Reading an antibody interface on a CHC2 zinc finger protein

The surface this antibody covers combines a loop rich in cysteine, histidine and aspartate with a helical stretch bearing arginines and glutamines. It belongs to a zinc finger CHC2-type domain-containing protein from Betaproteobacteria. All structures and binding effects here are computed, and none is measured in a laboratory.

Target sequence: MNTARFERSTLPDPVAYFNREGLRLVGRGRWRSVVCPFHDDARPSLRVNVDTGAYKCMACGAKGGDVLAFHRQRHGLSFVQAARDLGAMA

Starting antibody Fv: VH: EVQLVESGGGLVQPGGSLRLSCVASGLKSAGAYMSWVRQAPGKGLEWVSAIEIGSGKAYYSDSVKGRFTISRDSSMNTLYLQMDSLRVEDTAVYFCARRGFPLSDGSGSFAGGFLYWGQGTLVTVSS VL: QSVVTQPPSVSAAPGQKVTISCSGGSFNIGDYDMSWYQQLPGTAPKLLIYDNNKRPSGIPDRFSGSKSGTSATLDITGLQTGDEADYYCGTVINPRGETVFGGGTKLTVL

Folding the sequences together gives this model.
């Protein structure tokens, strides 16, 4: 590759991503729920848009706009590290 | 708030074993990682091991893999480091540590650095 | 040796400014978010800077961090005798939380 750059269209599908992370999405439709990894709660309080990867926890307030933001927040990665790990750097 | 207190350090012969404990308060996130970081006398900081509290999945530096085992109790309040086949180069102060979790204002991440540290416990491996 | 390099020591007078660098040869610091820690003698490390330039609550703004190219920098202004400590940079290198630390810099305030 000549110059690596971020390409949002290459981010993994949100459902596949959450399965890969071991986070079980429950429910049906565009917005589903998962047990939030950002606070101690047995209830699936994290809402996830399976089309965009946007998320918000109704209990602790963790939020972001896509699976890249989630990956960064959960694993403490820089933008470049997370994009590489998700296969989104050209 | 998170408070971390280590114990179990002491003097041990090479080849011996020792079990460290870290009692944590305020820590219960399923996605949180707890870590052990060590510091040999006069030397710098070295990451040793981490465990994901919810799943119990554990990770190790190459220098301790196969000899050290990190775990937590069923209440998830106490973190352990079982150290077997100890070597002189394992002599260090061992800290338990946790990265920051600054979600109340919508900023930060688990990678905000090690915000919480215990006081450390000294392990000396010597004949 | 650490894959991340810091000068072994720096010194300056009270009220002065000091800069501590953190760099990696083949370890490209430009790809990582850097943290800085202060370790006073006989104590645990204390987080000063995370995500390159952010301060946790309670850290005064005379401590600042930056990153340019393949180097990270901690600046300390208005030096006080209580700033005499060891300083470490560090970064998370994978999703499992594995962390690499610099070798440390001893700051002497004269």
């Amino acid at each position: 590759m000549n110059t690596a750059r971020f390409e949002r269209s290459t981010l993994p599908d949100p459902v596949a991503y959450f399965n890969r992370e071991g986070l079980r999405l429950v429910g049906r439709g565009r917005w589903r729920s998962v047990v939030c990894p950002f606070h101690d709660d047995a209830r699936p309080s994290l809402r996830v848009n399976v089309d965009t990867g946007a998320y918000k926890c109704m209990a602790c307030g963790a939020k972001g706009g896509d699976v890249l933001a989630f990956h960064r927040q959960r694993h403490g990665l820089s933008f470049v590290q997370a994009a590489r790990d998700l296969g989104a750097m050209a | 708030e998170v408070q971390l207190v280590e114990s179990g350090g002491g003097l041990v012969q090479p080849g011996g074993s020792l079990r460290l404990s870290c009692v944590a308060s305020g820590l219960k996130s399923a996605g949180a990682y707890m870590s052990w970081v060590r510091q040999a006398p006069g030397k710098g900081l070295e990451w040793v091991s981490a465990i994901e509290i919810g799943s119990g999945k554990a990770y190790y530096s190459d220098s301790v893999k196969g000899r050290f085992t990190i775990s937590r109790d069923s209440s998830m309040n106490t973190l352990y480091l079982q150290m077997d086949s100890l070597r002189v180069e394992d002599t260090a102060v061992y800290f338990c540590a946790r990265r920051g979790f600054p979600l109340s204002d919508g900023s930060g991440s688990f990678a905000g650095g090690f915000l919480y540290w215990g006081q450390g416990t000294l392990v000396t491996v010597s004949s | 040796q650490s894959v991340v390099t810091q000068p072994p020591s720096v010194s300056a007078a009270p009220g002065q400014k000091v800069t501590i660098s953190c760099s990696g040869g083949s370890f490209n610091i430009g790809d990582y978010d850097m943290s800085w820690y202060q370790q006073l003698p006989g104590t645990a490390p204390k987080l000063l800077i995370y995500d390159n330039n952010k301060r946790p609550s309670g850290i005064p703004d005379r401590f600042s961090g930056s990153k340019s190219g393949t180097s990270a920098t901690l600046d300390i202004t208005g030096l006080q005798t209580g700033d005499e400590a060891d300083y470490y940079c560090g970064t998370v290198i994978n999703p499992r939380g594995e962390t690499v630390f610099g070798g440390g810099t001893k700051l002497t305030v004269l």

Binder residues are marked HC (heavy chain) or LC (light chain), and unmarked residues belong to the target. Numbering runs sequentially along each chain. Each trial is built on, and compared with, the best design so far.

If we introduce serine in place of LC Ile93, in CDR-L3, should we expect the binder to improve? No, expect a decline. The isoleucine only grazes Gln81, yet the variant has no reliable pose. So light a contact does not explain the loss, and the starting design stays.

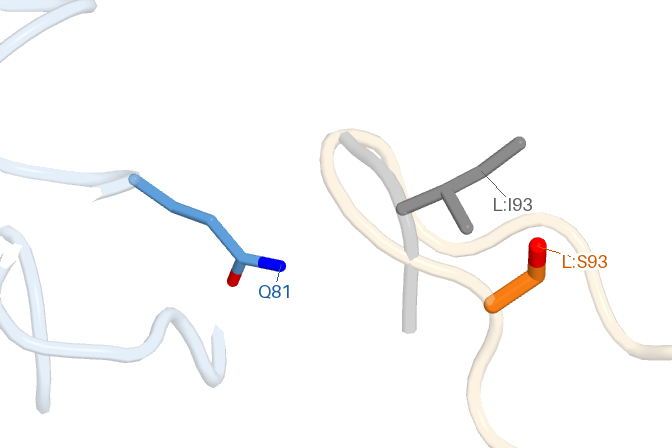
Serine in place of LC Ile93 near Gln81, with the old side chain gray, the new one orange and target residues blue. Each close-up shows one of several predicted models, with close polar atoms joined by dashes; the text goes by what most predictions agree on, which may be fewer bonds.

Does a trial with tyrosine in place of HC Ser29, leucine in place of HC Gly108 and tryptophan in place of LC Tyr32 weaken binding? Yes, predicted binding falls sharply. Originally, HC Ser29 hydrogen-bonds to the backbone of Pro37 and His39, HC Gly108 brushes Gln73, and LC Tyr32 rests against Gln81. The variant cannot be placed with confidence. All three edits add bulk, so crowding is plausible, but none can be blamed individually.

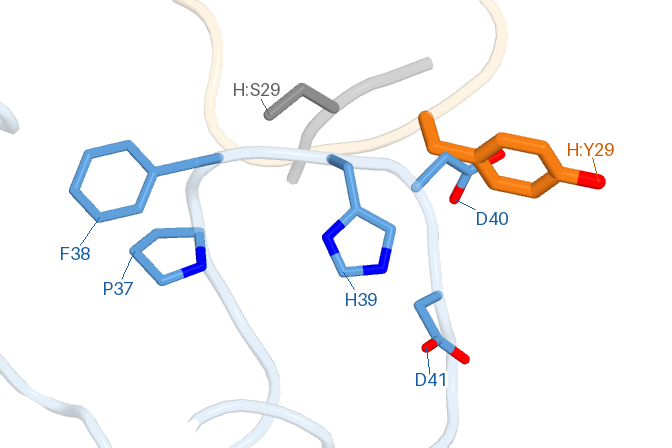
Tyrosine in place of HC Ser29, laid onto the earlier pose beside Pro37, His39 and Asp40.

True or false: glycine in place of HC Ser107, in CDR-H3, would boost affinity for the target. False; predicted affinity goes down. The serine has no lasting target contact, so contacts do not explain why the pose becomes uncertain. Glycine may make the loop too flexible.

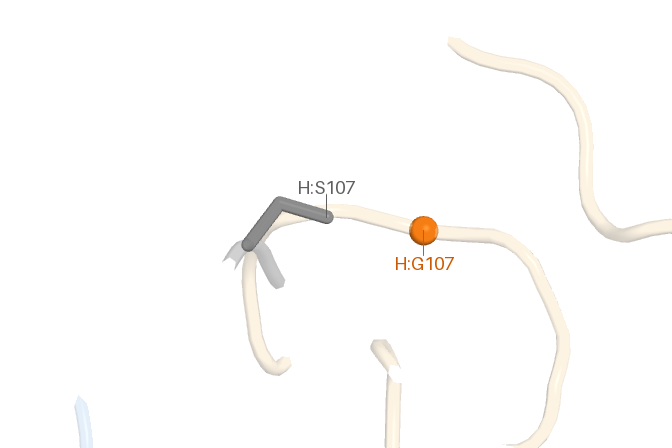
Glycine in place of HC Ser107, laid onto the earlier pose, with no target residue close enough to draw.

How does binding shift, if at all, with glutamate in place of HC Phe110, in CDR-H3? Predicted binding hardly shifts. The phenylalanine lies against Phe38, Gln73 and Arg74, whereas the glutamate finds no steady partner and the pose moves. The ring appears dispensable, perhaps because the new pose compensates. The edit is not kept.

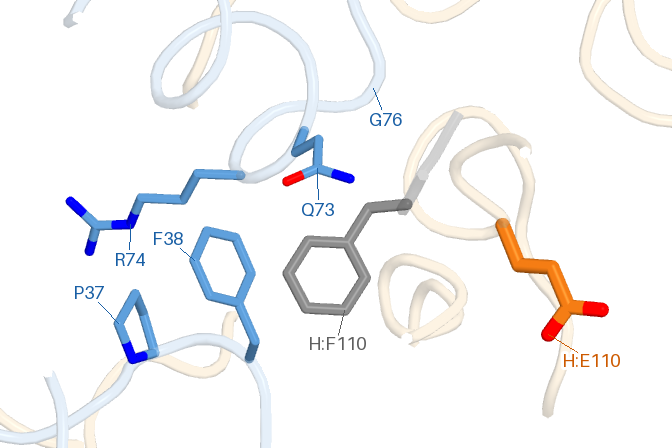
Glutamate in place of HC Phe110, with Phe38, Gln73 and Arg74.

Should we expect improvement from proline in place of HC Ser29, proline in place of HC Leu103 and isoleucine in place of HC Phe110? No, expect no meaningful change. HC Pro29 gives up the serine's hydrogen bonds and just reaches Asp40, while HC Pro103 skims Cys60 as the leucine does. HC Ile110 settles against different partners, Arg72 and Gly76, and the backbone of LC Ile93 gains a hydrogen bond to Gln81. Gains and losses may cancel, and the starting design stays.

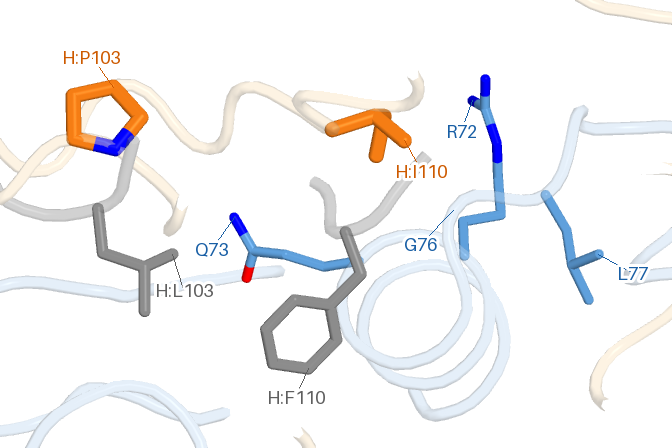
Isoleucine in place of HC Phe110 and proline in place of HC Leu103, with Arg72 and Gly76, the old binder laid onto the new pose.

Does glycine in place of LC Pro95, in CDR-L3, weaken binding? Yes, the predicted loss is large. The proline nestles against His75 and Leu77, and its backbone hydrogen-bonds to His75. With glycine, no dependable pose emerges. The ring probably supplies both a nonpolar surface and the rigidity that aims the backbone.

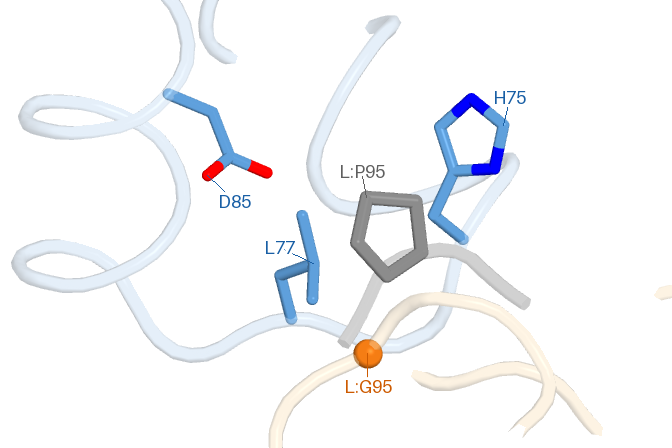
Glycine in place of LC Pro95, beside His75 and Leu77.

True or false: serine in place of HC Gly31, aspartate in place of HC Glu52 and proline in place of HC Ala111 would together raise affinity. False; computed affinity drops. In CDR-H1, the glycine's backbone-to-backbone hydrogen bond with Pro37 gives way to simple packing. HC Asp52 keeps the CDR-H2 salt bridge to Arg74, HC position 111 still lacks a steady contact, and LC Pro95 gains one with His71. The lost hydrogen bond may matter, but this trial does not isolate it.

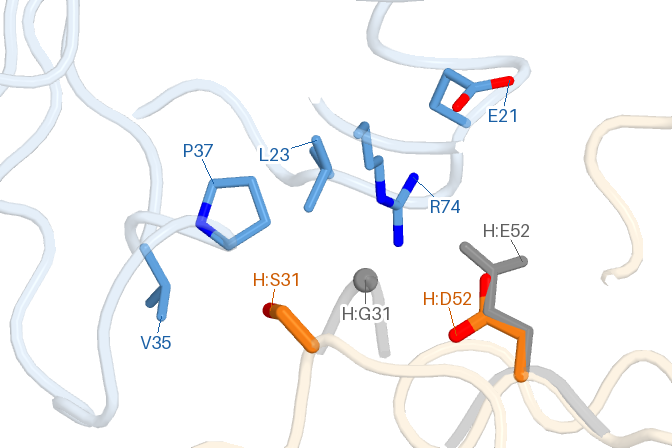
Serine in place of HC Gly31 and aspartate in place of HC Glu52, with Pro37 and Arg74, the old binder laid onto the new pose.

Can you tell how binding shifts with alanine in place of LC Val92, in CDR-L3? It is predicted to shift far downward. The valine's backbone hydrogen-bonds to Gln81, and the variant has no trustworthy pose. Alanine offers the same backbone groups, so the branched side chain may be what holds this part of the loop in position.

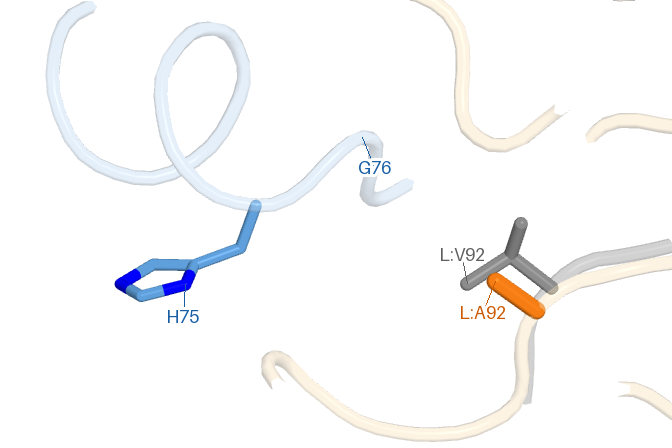
Alanine in place of LC Val92, near His75 and Gly76.

If we put serine in place of LC Asp31, in CDR-L1, should the binder improve? No, expect a steep decline. The aspartate forms a salt bridge with Arg84, touches Val80 and hydrogen-bonds through its backbone to Ser78. The variant's placement is uncertain. Serine is polar but neutral, which suggests that the negative charge matters here.

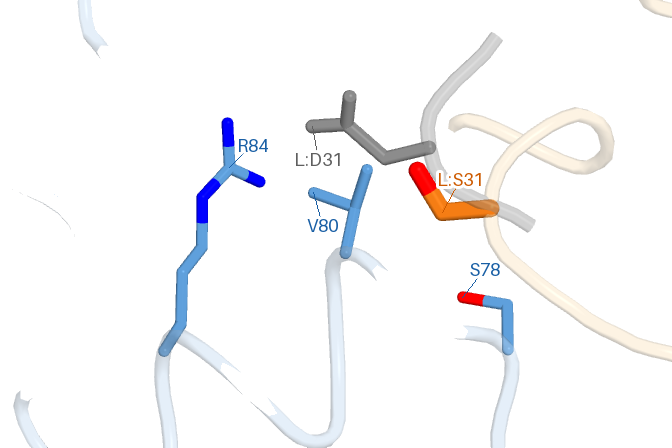
Serine in place of LC Asp31, with Ser78, Val80 and Arg84.

Is binding weakened by asparagine in place of HC Lys28, isoleucine in place of LC Asp31 and histidine in place of LC Asp33? Yes, modelled binding is much weaker. Beforehand, HC Lys28 leans on Asp40, LC Asp31 pairs with Arg84, and LC Asp33 pairs with Arg72 while touching Ser78. Afterward there is no clear pose. Removing both acids opposite the arginines is a likely cause, though each edit's share is unknown.

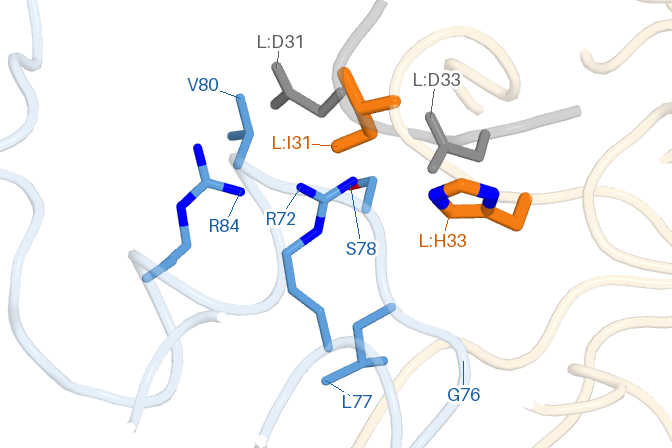
Isoleucine in place of LC Asp31 and histidine in place of LC Asp33, with Arg72, Ser78 and Arg84.

True or false: aspartate in place of HC Glu52, with leucines in place of HC Gly108 and HC Ser109, would boost affinity. False; predicted affinity stays about level. The shorter acid still reaches Arg74. The CDR-H3 leucines lose the faint contacts that the old residues make around Arg72 and Gln73, and LC Pro95 leaves Leu77. Those contacts seem to matter little, and the starting design remains the best design so far.

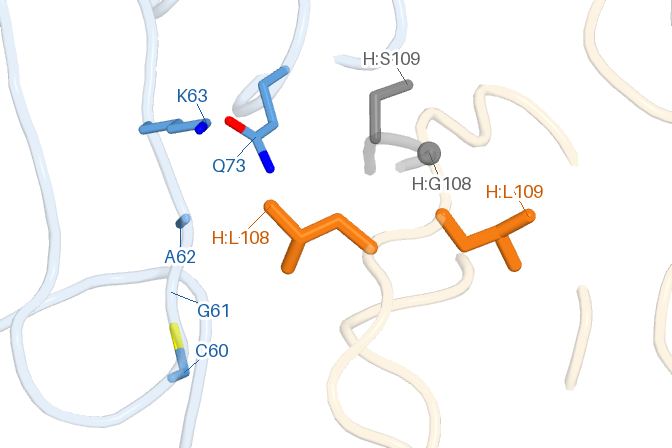
Leucines in place of HC Gly108 and HC Ser109, with Cys60, Lys63 and Gln73, the old binder laid onto the new pose.

Which way, if any, does binding move with leucine in place of LC Asn94, in CDR-L3? The prediction moves sharply downward. The asparagine only brushes His75, Leu77 and Gln81, yet the variant yields no convincing pose. These contacts do not account for the drop; asparagine may instead support the shape of the loop.

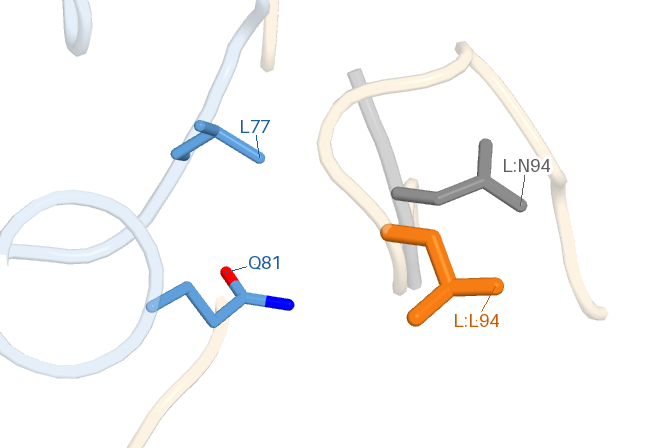
Leucine in place of LC Asn94, near Leu77 and Gln81.

With tyrosine in place of LC Asp31, should we expect a better binder? No, expect a large decline. Tyrosine cannot reproduce the salt bridge to Arg84, and the pose is unresolved. Small and large neutral side chains now both fail as single edits, strengthening the inference that this position needs its charge.

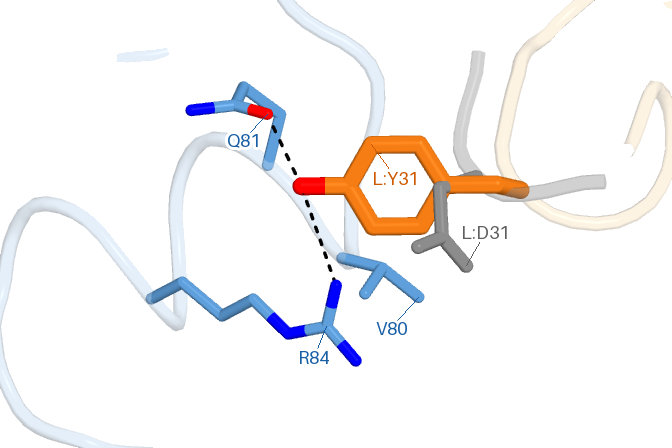
Tyrosine in place of LC Asp31, with Val80, Gln81 and Arg84.

Does combining tyrosine in place of HC Ser29, aspartate in place of HC Gly106 and asparagine in place of HC Phe110 weaken binding? No, it strengthens predicted binding, and all three edits carry forward. The pose shifts. In CDR-H1, HC Tyr29 trades the serine's hydrogen bonds for packing against His39 and Cys60 and a hydrogen bond to the backbone of Ala59. Neither new CDR-H3 residue holds a target contact, so the phenylalanine's packing is gone. HC Ala32 now meets Arg74, while LC Pro95 leaves Leu77.

Tyrosine's broad ring and hydroxyl could suit this loop surface. However, the same edit appears in the much poorer second trial, so the credit belongs to the combination.

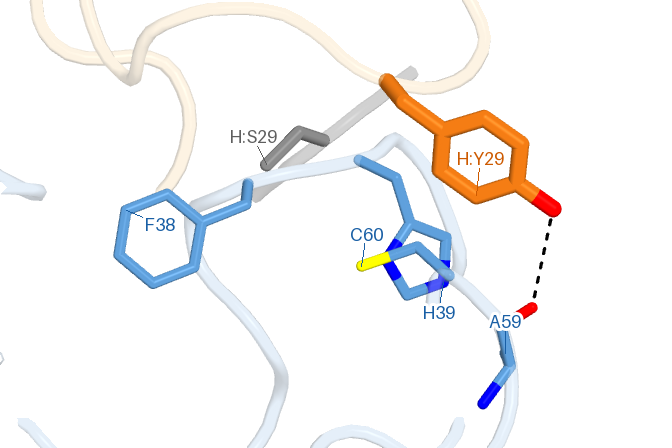
Tyrosine in place of HC Ser29, with His39, Ala59 and Cys60, the old binder laid onto the new pose.

True or false: valine in place of HC Gly54, in CDR-H2, would boost affinity. True, predicted affinity goes up, and the edit is kept. The glycine has no steady contact, while valine sits against Pro37, a nonpolar pairing that plausibly explains the gain. Framework residue HC Met76 also reaches Asp40. The improvement comes even though HC Lys57 draws near the like-charged Arg74.

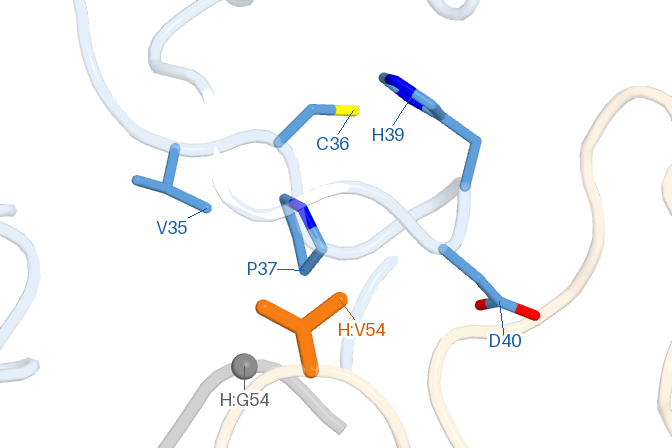
Valine in place of HC Gly54, with Val35, Pro37 and Asp40.

How does binding shift, if at all, with threonine in place of HC Ser55, also in CDR-H2? It is predicted to shift upward, so the edit joins the best design so far. The serine has no stable contact and threonine merely grazes Leu23, but neighboring HC Val54 now packs against Val35 too. The benefit may be indirect, with the branched threonine steadying the loop.

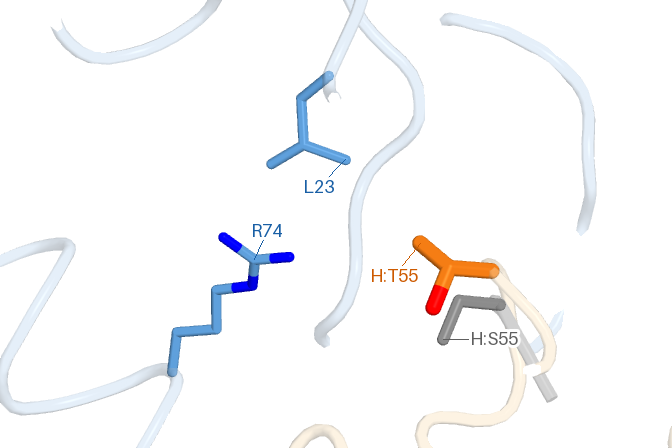
Threonine in place of HC Ser55, with Leu23 and Arg74.

If we introduce valine in place of HC Arg99, asparagine in place of HC Phe101 and leucine in place of LC Ile93, should we expect improvement? No, expect a severe decline. In CDR-H3, HC Arg99 lies against Gly76 and HC Phe101 against Gln73, while LC Ile93 skims Gln81. The variant has no reliable pose. Smaller HC side chains may lose that packing, but LC Ile93 is also sensitive in the first trial, so the cause stays open. The edits are dropped.

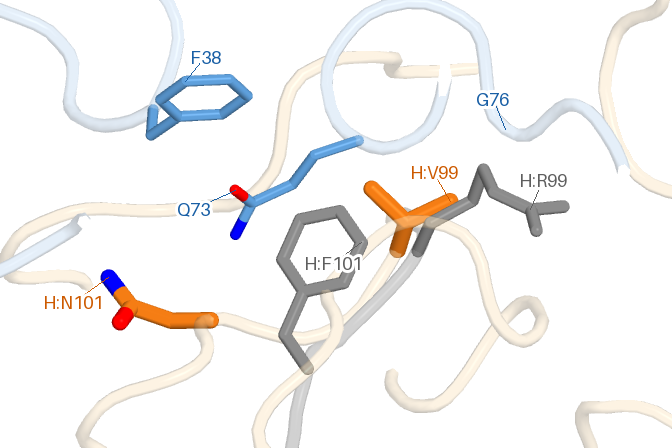
Asparagine in place of HC Phe101 and valine in place of HC Arg99, laid onto the earlier pose near Phe38, Gln73 and Gly76.

Does leucine in place of HC Ala32, in CDR-H1, weaken binding? Yes, computed binding is far weaker, and the edit is discarded. Alanine fits against Pro37 and Arg74, whereas leucine meets Phe38 and Arg74. HC Tyr29 gains contact with His39, and HC Arg99 a hydrogen bond to the Arg74 backbone. However, HC Ala30 loses its backbone hydrogen bond with Phe38, HC Tyr33 its packing against His75, and HC Ile53 its contact with Asp40. The larger side chain seems to pry its neighbors away.

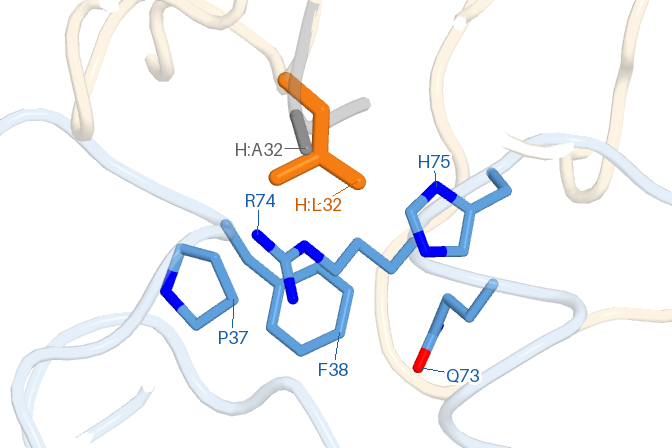
Leucine in place of HC Ala32, with Pro37, Phe38 and Arg74.

The best design overall comes from the sixteenth trial and carries HC Tyr29, HC Val54, HC Thr55, HC Asp106 and HC Asn110, with the LC unchanged. It is predicted to bind far better than the start, and its interface is modelled with confidence.

Final sequence: VH: EVQLVESGGGLVQPGGSLRLSCVASGLKYAGAYMSWVRQAPGKGLEWVSAIEIVTGKAYYSDSVKGRFTISRDSSMNTLYLQMDSLRVEDTAVYFCARRGFPLSDDSGSNAGGFLYWGQGTLVTVSS VL: QSVVTQPPSVSAAPGQKVTISCSGGSFNIGDYDMSWYQQLPGTAPKLLIYDNNKRPSGIPDRFSGSKSGTSATLDITGLQTGDEADYYCGTVINPRGETVFGGGTKLTVL

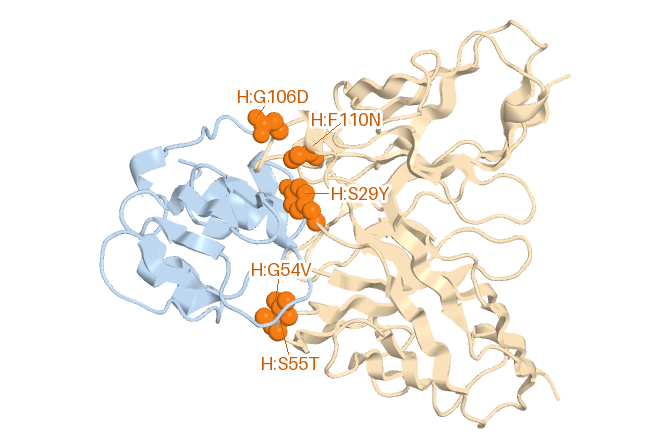
The whole final complex, with the target pale blue, the binder pale orange and side chains that differ from the start as orange spheres.

On the target's helical stretch, the predictions favor acids facing arginines: LC Asp31 with Arg84, LC Asp33 with Arg72, and HC Glu52 with Arg74. The evidence is strongest for LC Asp31, and at HC position 52 either acid keeps the bridge. They also favor leaving CDR-L3 intact from LC Val92 to LC Pro95, where a branched side chain and a rigid ring accompany backbone hydrogen bonds to Gln81 and His75.

Around the target's loop, they favor a small residue at HC position 32 and nonpolar HC Val54 against Val35 and Pro37, with threonine beside it. Aromatic HC Tyr29 ends up against Phe38, Ala62 and Gln73, and HC Arg99 and HC Phe101 cover Gly76 and Gln73, though these positions are tested only in combinations. HC position 110 needs no aromatic ring. The predictions argue against neutralizing LC Asp31, adding bulk at HC Ala32, or putting glycine in place of LC Pro95 or HC Ser107.